Client: The target is a DUF1844 domain-containing protein from Microbacterium: MADISAWRVNDVVAFEAMRESATMLTALLLHGSTDGRQTLSGAIDEVTKLRESVLKTDSDDRAEVSRLAKSIERRIVQLRDSQP

My starting nanobody is: QVQLQESGGGLVQAGGSLRLSCAASGTIFSDARMGWYRQAPGKEREFVAAIIASGSTKYADSVKGRFTISRDNAKNTVYLQMNSLKPEDTAVYYCAVRQLDDGDLLLSDYWGQGTQVTVSS

Predicted starting complex, target first:
């Protein structure tokens, strides 16, 4: 079994990385609404869903953190591929 | 979408035991969080127990040492073994699943209809 303190640090790092990517996605969604690529109401809906999910997530549940992080990353890539 | 069906509730004397089962149908990911909540008349729904993908469990302080949560991934079923039951455990018990549906940013909560547990003194 890995050292508990080392194990918990790795989970915290993964959780904080996910939160940082959520901040980036929020900015991209809101910027897209000012460029007309997405409606404001659609952007707010996605941001609201994202915020709720981040707030629910427990850093101890690595599988949940990882799945949310992957969804965030996929969405970021989609939005960056659609930028002029 | 996920549908949940609880069973195993009933009337039991204080000090007795019951085992609740919750069968889940629909698309359930192996990384779903499964749990039990309860609601007594006139009170808010409260957390009882949860089990996550790694097999780690969490319990409300009021049930630690008496209740055990487990899951059977092959049957998509979560169980709550309740021992040393007390009258204050009387409530409707709800099964819950939390997961991120594919392609979504929202962690969705799914609930069963509940099963009544009544503990008489």
């Amino acid at each position: 079994m890995a050292d508990i303190s080392a194990w918990r640090v790795n989970d915290v790092v993964a959780f904080e990385a996910m939160r940082e990517s959520a901040t980036m996605l929020t900015a991209l969604l809101l910027h897209g609404s000012t460029d007309g690529r997405q409606t404001l109401s659609g952007a707010i809906d996605e941001v609201t869903k994202l915020r709720e999910s981040v707030l629910k997530t427990d850093s101890d549940d690595r599988a949940e953190v990882s799945r949310l992080a992957k969804s965030i990353e996929r969405r970021i890539v989609q939005l960056r591929d659609s930028q002029p | 979408q996920v549908q949940l069906q609880e069973s195993g509730g009933g009337l039991v004397q204080a000090g007795g035991s019951l085992r609740l089962s919750c069968a889940a149908s629909g698309t359930i990911f192996s990384d779903a969080r499964m749990g039990w909540y309860r609601q007594a008349p006139g009170k808010e729904r409260e957390f009882v127990a949860a089990i996550i993908a790694s097999g780690s469990t969490k319990y409300a302080d009021s049930v630690k040492g008496r209740f055990t949560i487990s899951r059977d991934n092959a049957k998509n079923t979560v169980y709550l073994q309740m021992n040393s039951l007390k009258p204050e455990d009387t409530a409707v018990y709800y099964c819950a699943v939390r997961q991120l549906d594919d392609g979504d940013l929202l962690l969705s909560d799914y609930w069963g209809q509940g099963t009544q547990v009544t503990v008489s003194s």

Where does it sit?

Consultant: On a mostly helical surface. With each chain numbered sequentially, the nanobody's CDR3 lies across target Leu25, Ser53, Lys56, Glu64, Leu68, Ser71 and Ile72. CDR1 meets target Arg67, while CDR2 faces an acidic loop bearing Asp58, Asp60 and Asp61. Every structure and binding outcome here is a computer prediction, not a measurement.

Client: What does Phe29Ser+Leu107Ile do to the nanobody?

Consultant: Predicted affinity is lower. In CDR1, Ser29 replaces aromatic packing against target Arg67 with a hydrogen bond. In CDR3, Ile107 keeps leucine's contacts, but nearby Asp104 loses its backbone hydrogen bond to target Ser71. Either substitution could be responsible, and the start remains the parent sequence.

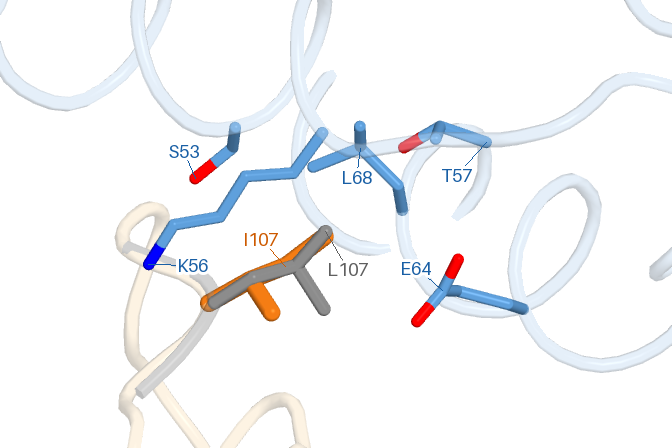
Leu107Ile beside target Ser53, Lys56 and Glu64, with the old side chain gray, the new one orange and target residues blue. Here and below, any dashes link polar atoms that lie close in one sampled model; a bond that most other predictions lack is treated as absent in the text.

Client: And Phe29Met+Asp31Thr+Asp104Gln?

Consultant: This candidate has higher predicted affinity and becomes the parent sequence. Met29 still rests against target Arg67. Thr31 gives up a salt bridge to that arginine and packs against it and Ala63, while Gln104 retains the backbone bond to Ser71. The added packing may help, but no substitution is isolated.

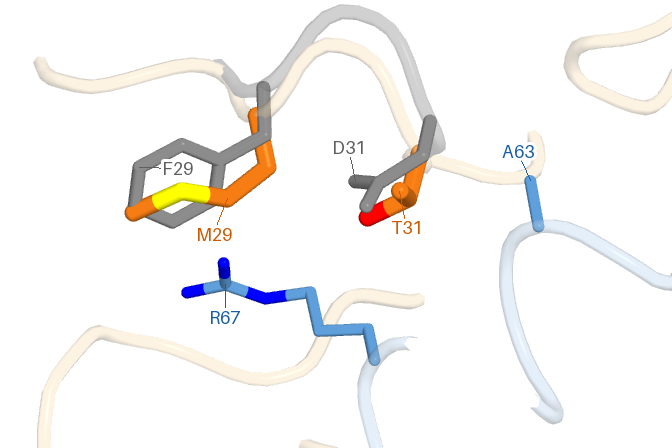
Asp31Thr and Phe29Met with target Ala63 and Arg67.

Client: How about Ala53Asn+Arg98Tyr+Asp101Asn?

Consultant: Predicted affinity is far lower, with no reliable placement on the target. Binder Ala53 and Asp101 only graze the surface, whereas Arg98 in CDR3 lies against target Lys56 and pairs with Glu64. Tyrosine cannot supply that positive charge, a plausible cause.

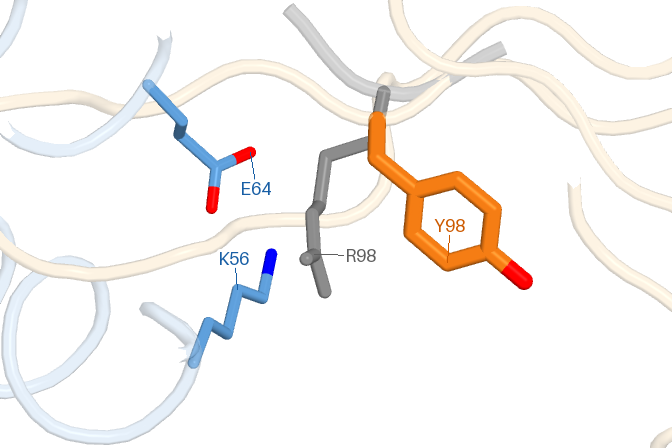
Arg98Tyr overlaid on the parent pose, near target Lys56 and Glu64.

Client: What about Lys58Arg+Leu100Gly?

Consultant: Much lower predicted affinity, and the pose is uncertain. Binder Lys58 pairs with target Asp58 and Asp60, which arginine could in principle do too. Glycine, though, removes the Leu100 side chain that covers target Arg67 and Leu68, and may loosen CDR3.

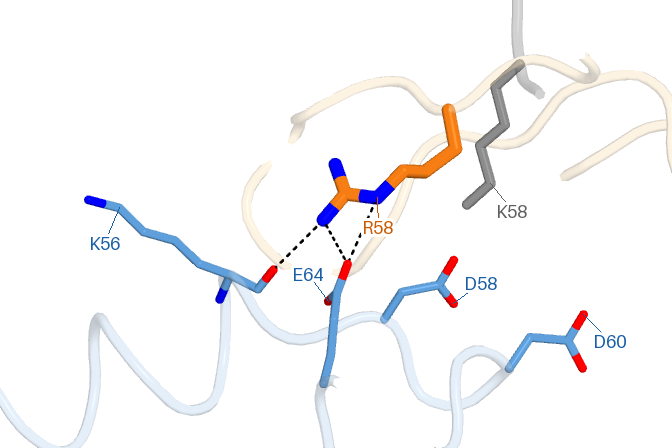
Lys58Arg with target Asp58 and Asp60.

Client: And Thr31Ser+Asp101Glu?

Consultant: Predicted affinity is higher, so both substitutions enter the parent sequence. Ser31 keeps contact with target Ala63 but no longer packs against Arg67, which Glu101 only brushes, as aspartate does. Binder Leu107 also loses its backbone bond to target Lys56. These contacts don't explain the gain.

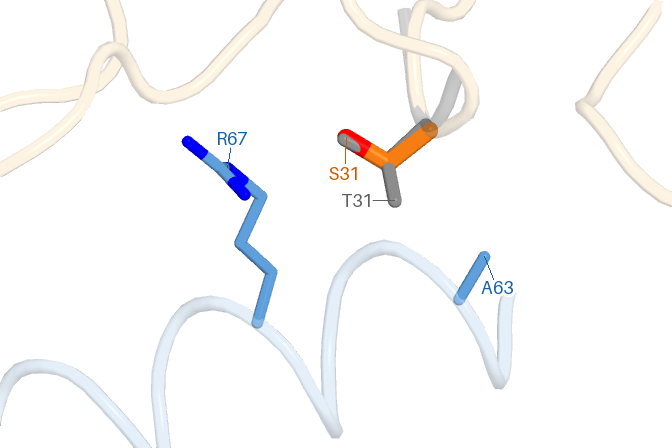
Thr31Ser near target Ala63 and Arg67.

Client: What happens with Arg98Pro+Leu107Val?

Consultant: Predicted affinity falls sharply, and no dependable pose emerges. Proline can make neither Arg98's salt bridge to target Glu64 nor its hydrogen bond to the Lys56 backbone. Valine is shorter than Leu107 and may not reach across target Ser53, Lys56 and Glu64.

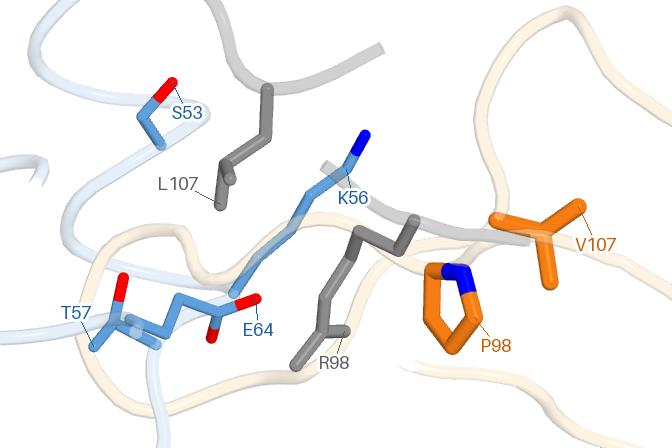
Leu107Val and Arg98Pro overlaid on the parent pose, with target Ser53, Lys56 and Glu64.

Client: How does Gln104Leu+Leu105Phe+Asp109Ser fare?

Consultant: Its predicted affinity is far lower, its position unresolved. In the parent, Leu105 nestles among target Leu25, Ser71 and Ile72, where a ring may fit poorly. Serine also removes Asp109's charge pairing with target Lys56. Gln104's bond to Ser71 involves backbone, so its replacement is harder to judge.

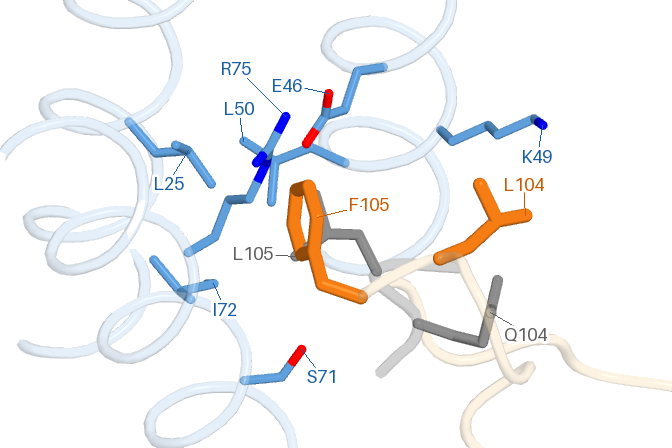
Leu105Phe and Gln104Leu near target Leu25, Ser71 and Ile72.

Client: And Ser31Gln+Leu107Glu?

Consultant: A large drop in predicted affinity, without a trustworthy pose. Glutamate would put a negative charge where Leu107 lies against target Glu64, inviting repulsion. Glutamine may also be bulky for Ser31's spot beside target Ala63.

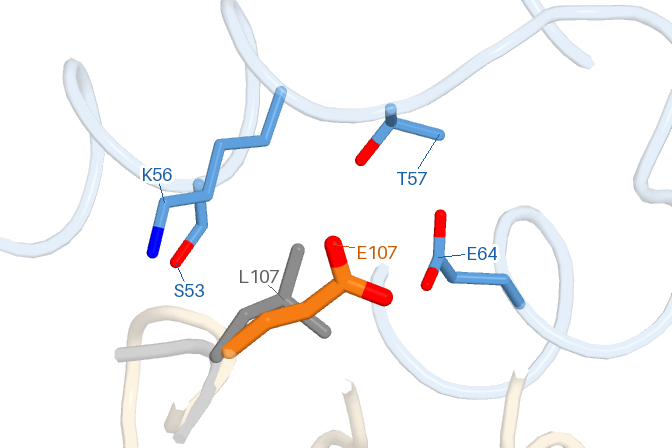
Leu107Glu overlaid on the parent pose, beside target Lys56 and Glu64.

Client: What about Ile52Leu+Asp102Glu?

Consultant: Predicted affinity is much lower. Leu52 in CDR2 still meets target Asp61, but Glu102 in CDR3 lacks the salt bridge that the parent's Asp102 makes to Arg67. Binder Leu106 loses target Glu52, although Leu105 gains Glu46 and Leu50, and Leu107 regains its bond to Lys56. The lost charge pair may outweigh those additions.

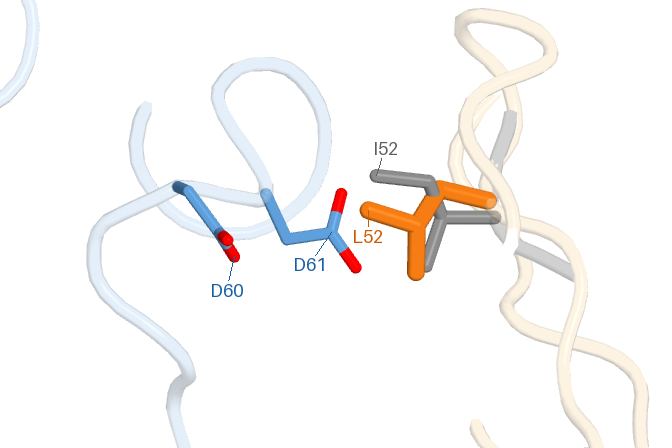
Ile52Leu with target Asp60 and Asp61.

Client: And Ser31Leu+Ile52Val?

Consultant: The candidate's predicted affinity is far lower, and the nanobody shifts. Val52 stays against target Asp61, while Leu31 leaves Ala63 and merely skims Arg67. CDR3 loses Leu100's backbone bond and Asp102's salt bridge to Arg67, plus Gln104's bond to Ser71. Changes in the other loops thus seem able to dislodge CDR3.

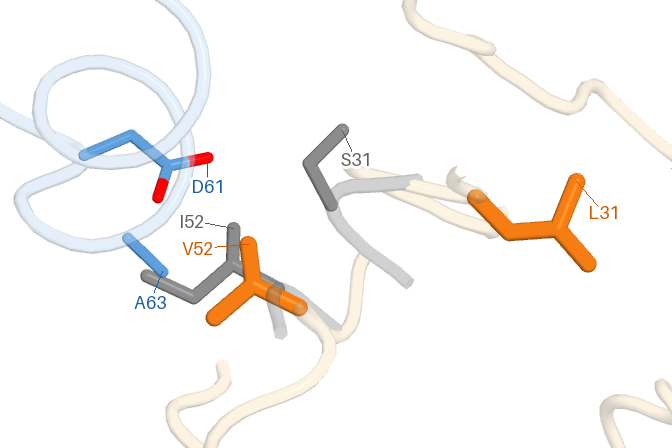
Ile52Val and Ser31Leu near target Asp61 and Ala63, with the old binder overlaid on the new pose.

Client: What does Arg98Lys+Asp109Ile give?

Consultant: Far lower predicted affinity, and no convincing arrangement. Lysine keeps the charge but may not reproduce Arg98's contacts with both target Glu64 and the Lys56 backbone. Isoleucine cannot replace Asp109's salt bridge to Lys56.

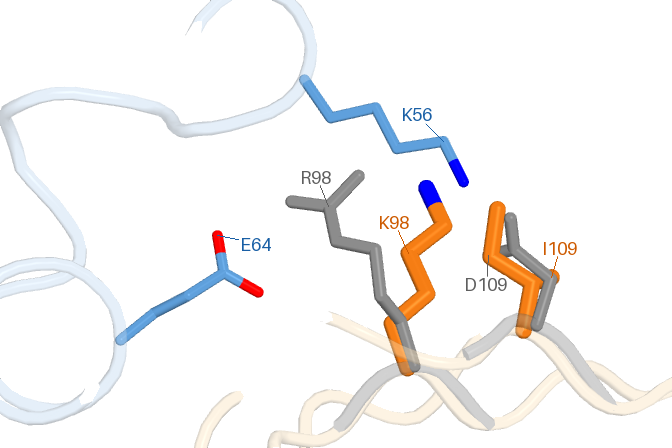
Arg98Lys and Asp109Ile overlaid on the parent pose, with target Lys56 and Glu64.

Client: How about Met29Asp+Leu107Gln?

Consultant: Predicted affinity drops steeply, leaving the pose in doubt. Met29 has little contact with target Arg67 in this parent, so suspicion falls more on Leu107. Polar glutamine may be a poor cover for the hydrocarbon stretches of target Lys56 and Glu64.

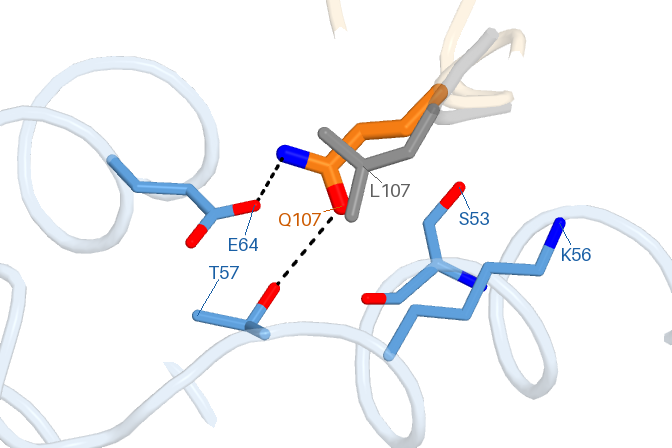
Leu107Gln among target Ser53, Lys56 and Glu64.

Client: And Arg33Lys+Asp102Gln+Leu107Gln?

Consultant: Predicted affinity is again much lower, with no settled pose. Besides replacing Leu107, this removes the charge that Asp102 offers target Arg67. Arg33 in CDR1 scarcely reaches target Asp61, so its role is unclear.

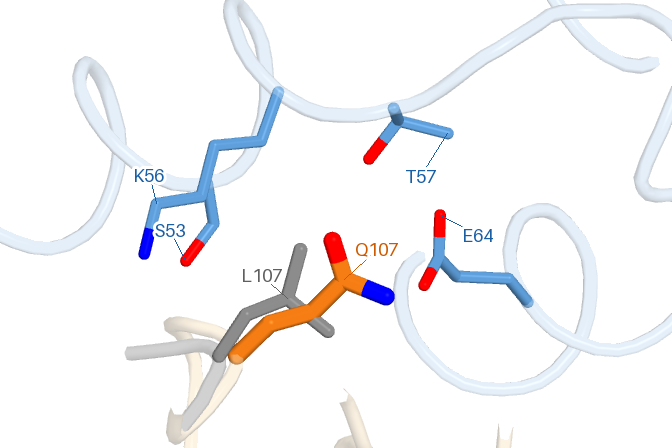
Leu107Gln overlaid on the parent pose, near target Ser53, Lys56 and Glu64.

Client: What about Arg33Thr+Leu100Tyr?

Consultant: This gives far lower predicted affinity and an unreliable pose. Tyrosine may not fit where Leu100 meets target Arg67 and Leu68. With glycine also faring badly there, leucine's size and shape may matter, though losing Arg33 could contribute.

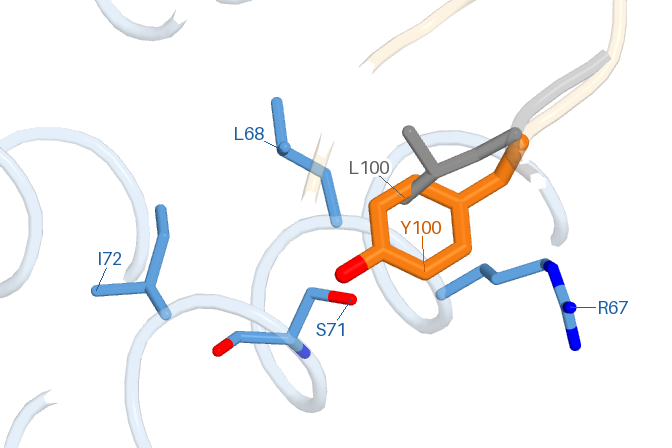
Leu100Tyr overlaid on the parent pose, with target Arg67 and Leu68.

Client: And Lys58His+Arg98Thr?

Consultant: Predicted affinity is far lower, and the nanobody cannot be placed with assurance. Histidine is mostly neutral and threonine uncharged, so the pairings of Lys58 with target Asp58 and Asp60, and of Arg98 with Glu64, probably both suffer.

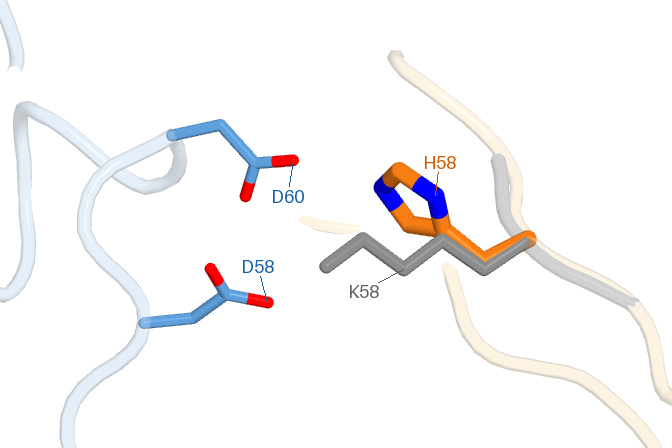
Lys58His overlaid on the parent pose, beside target Asp58 and Asp60.

Client: What happens with Leu100Lys+Gln104Phe+Leu105Met?

Consultant: Much lower predicted affinity, with no clear pose. Lys100 would bring positive charge beside target Arg67. Methionine may fill the patch at target Leu25 and Ile72 less snugly than Leu105, and Phe104 adds bulk near Ser71. Their effects cannot be separated.

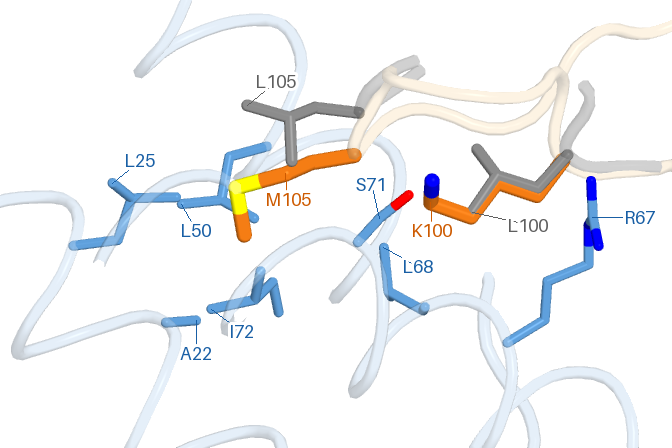
Leu105Met and Leu100Lys with target Leu25, Arg67, Leu68 and Ile72.

Client: Which design comes out best?

Consultant: The one carrying Phe29Met+Asp31Ser+Asp101Glu+Asp104Gln relative to the start, with higher predicted affinity and a confidently modelled interface: QVQLQESGGGLVQAGGSLRLSCAASGTIMSSARMGWYRQAPGKEREFVAAIIASGSTKYADSVKGRFTISRDNAKNTVYLQMNSLKPEDTAVYYCAVRQLEDGQLLLSDYWGQGTQVTVSS

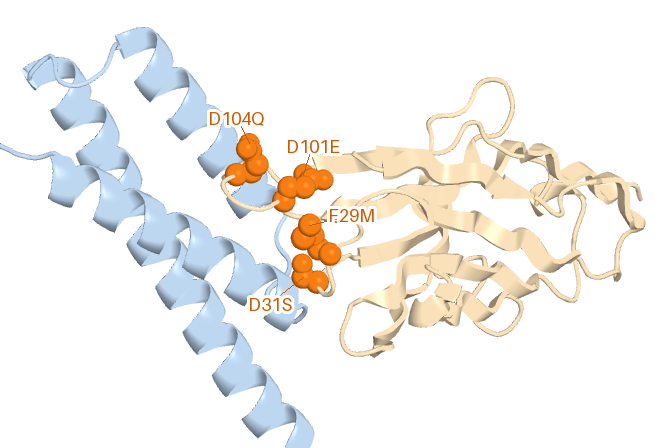
The final complex, target pale blue and binder pale orange, with side chains that differ from the start as orange spheres.

Client: So what does this target want from a binder?

Consultant: The predictions favor a leucine-rich CDR3: Leu100 against target Arg67 and Leu68, Leu105 against Leu25 and Ile72, Leu106 against Lys49 and Glu52, and Leu107 across Ser53, Lys56 and Glu64. Around it they favor complementary charges: binder Arg98 for target Glu64, Asp102 for Arg67, Asp109 for Lys56, and Lys58 for Asp58 and Asp60. Small serine suits binder position 31, isoleucine suits 52, and 29, 101 and 104 allow some change.

They disfavor bulk at 31, removing those charges, and resizing leucines 100, 105 and 107 or making them polar. Even conservative substitutions appear in poorly predicted candidates, though always in combination, so each position's preference remains an inference.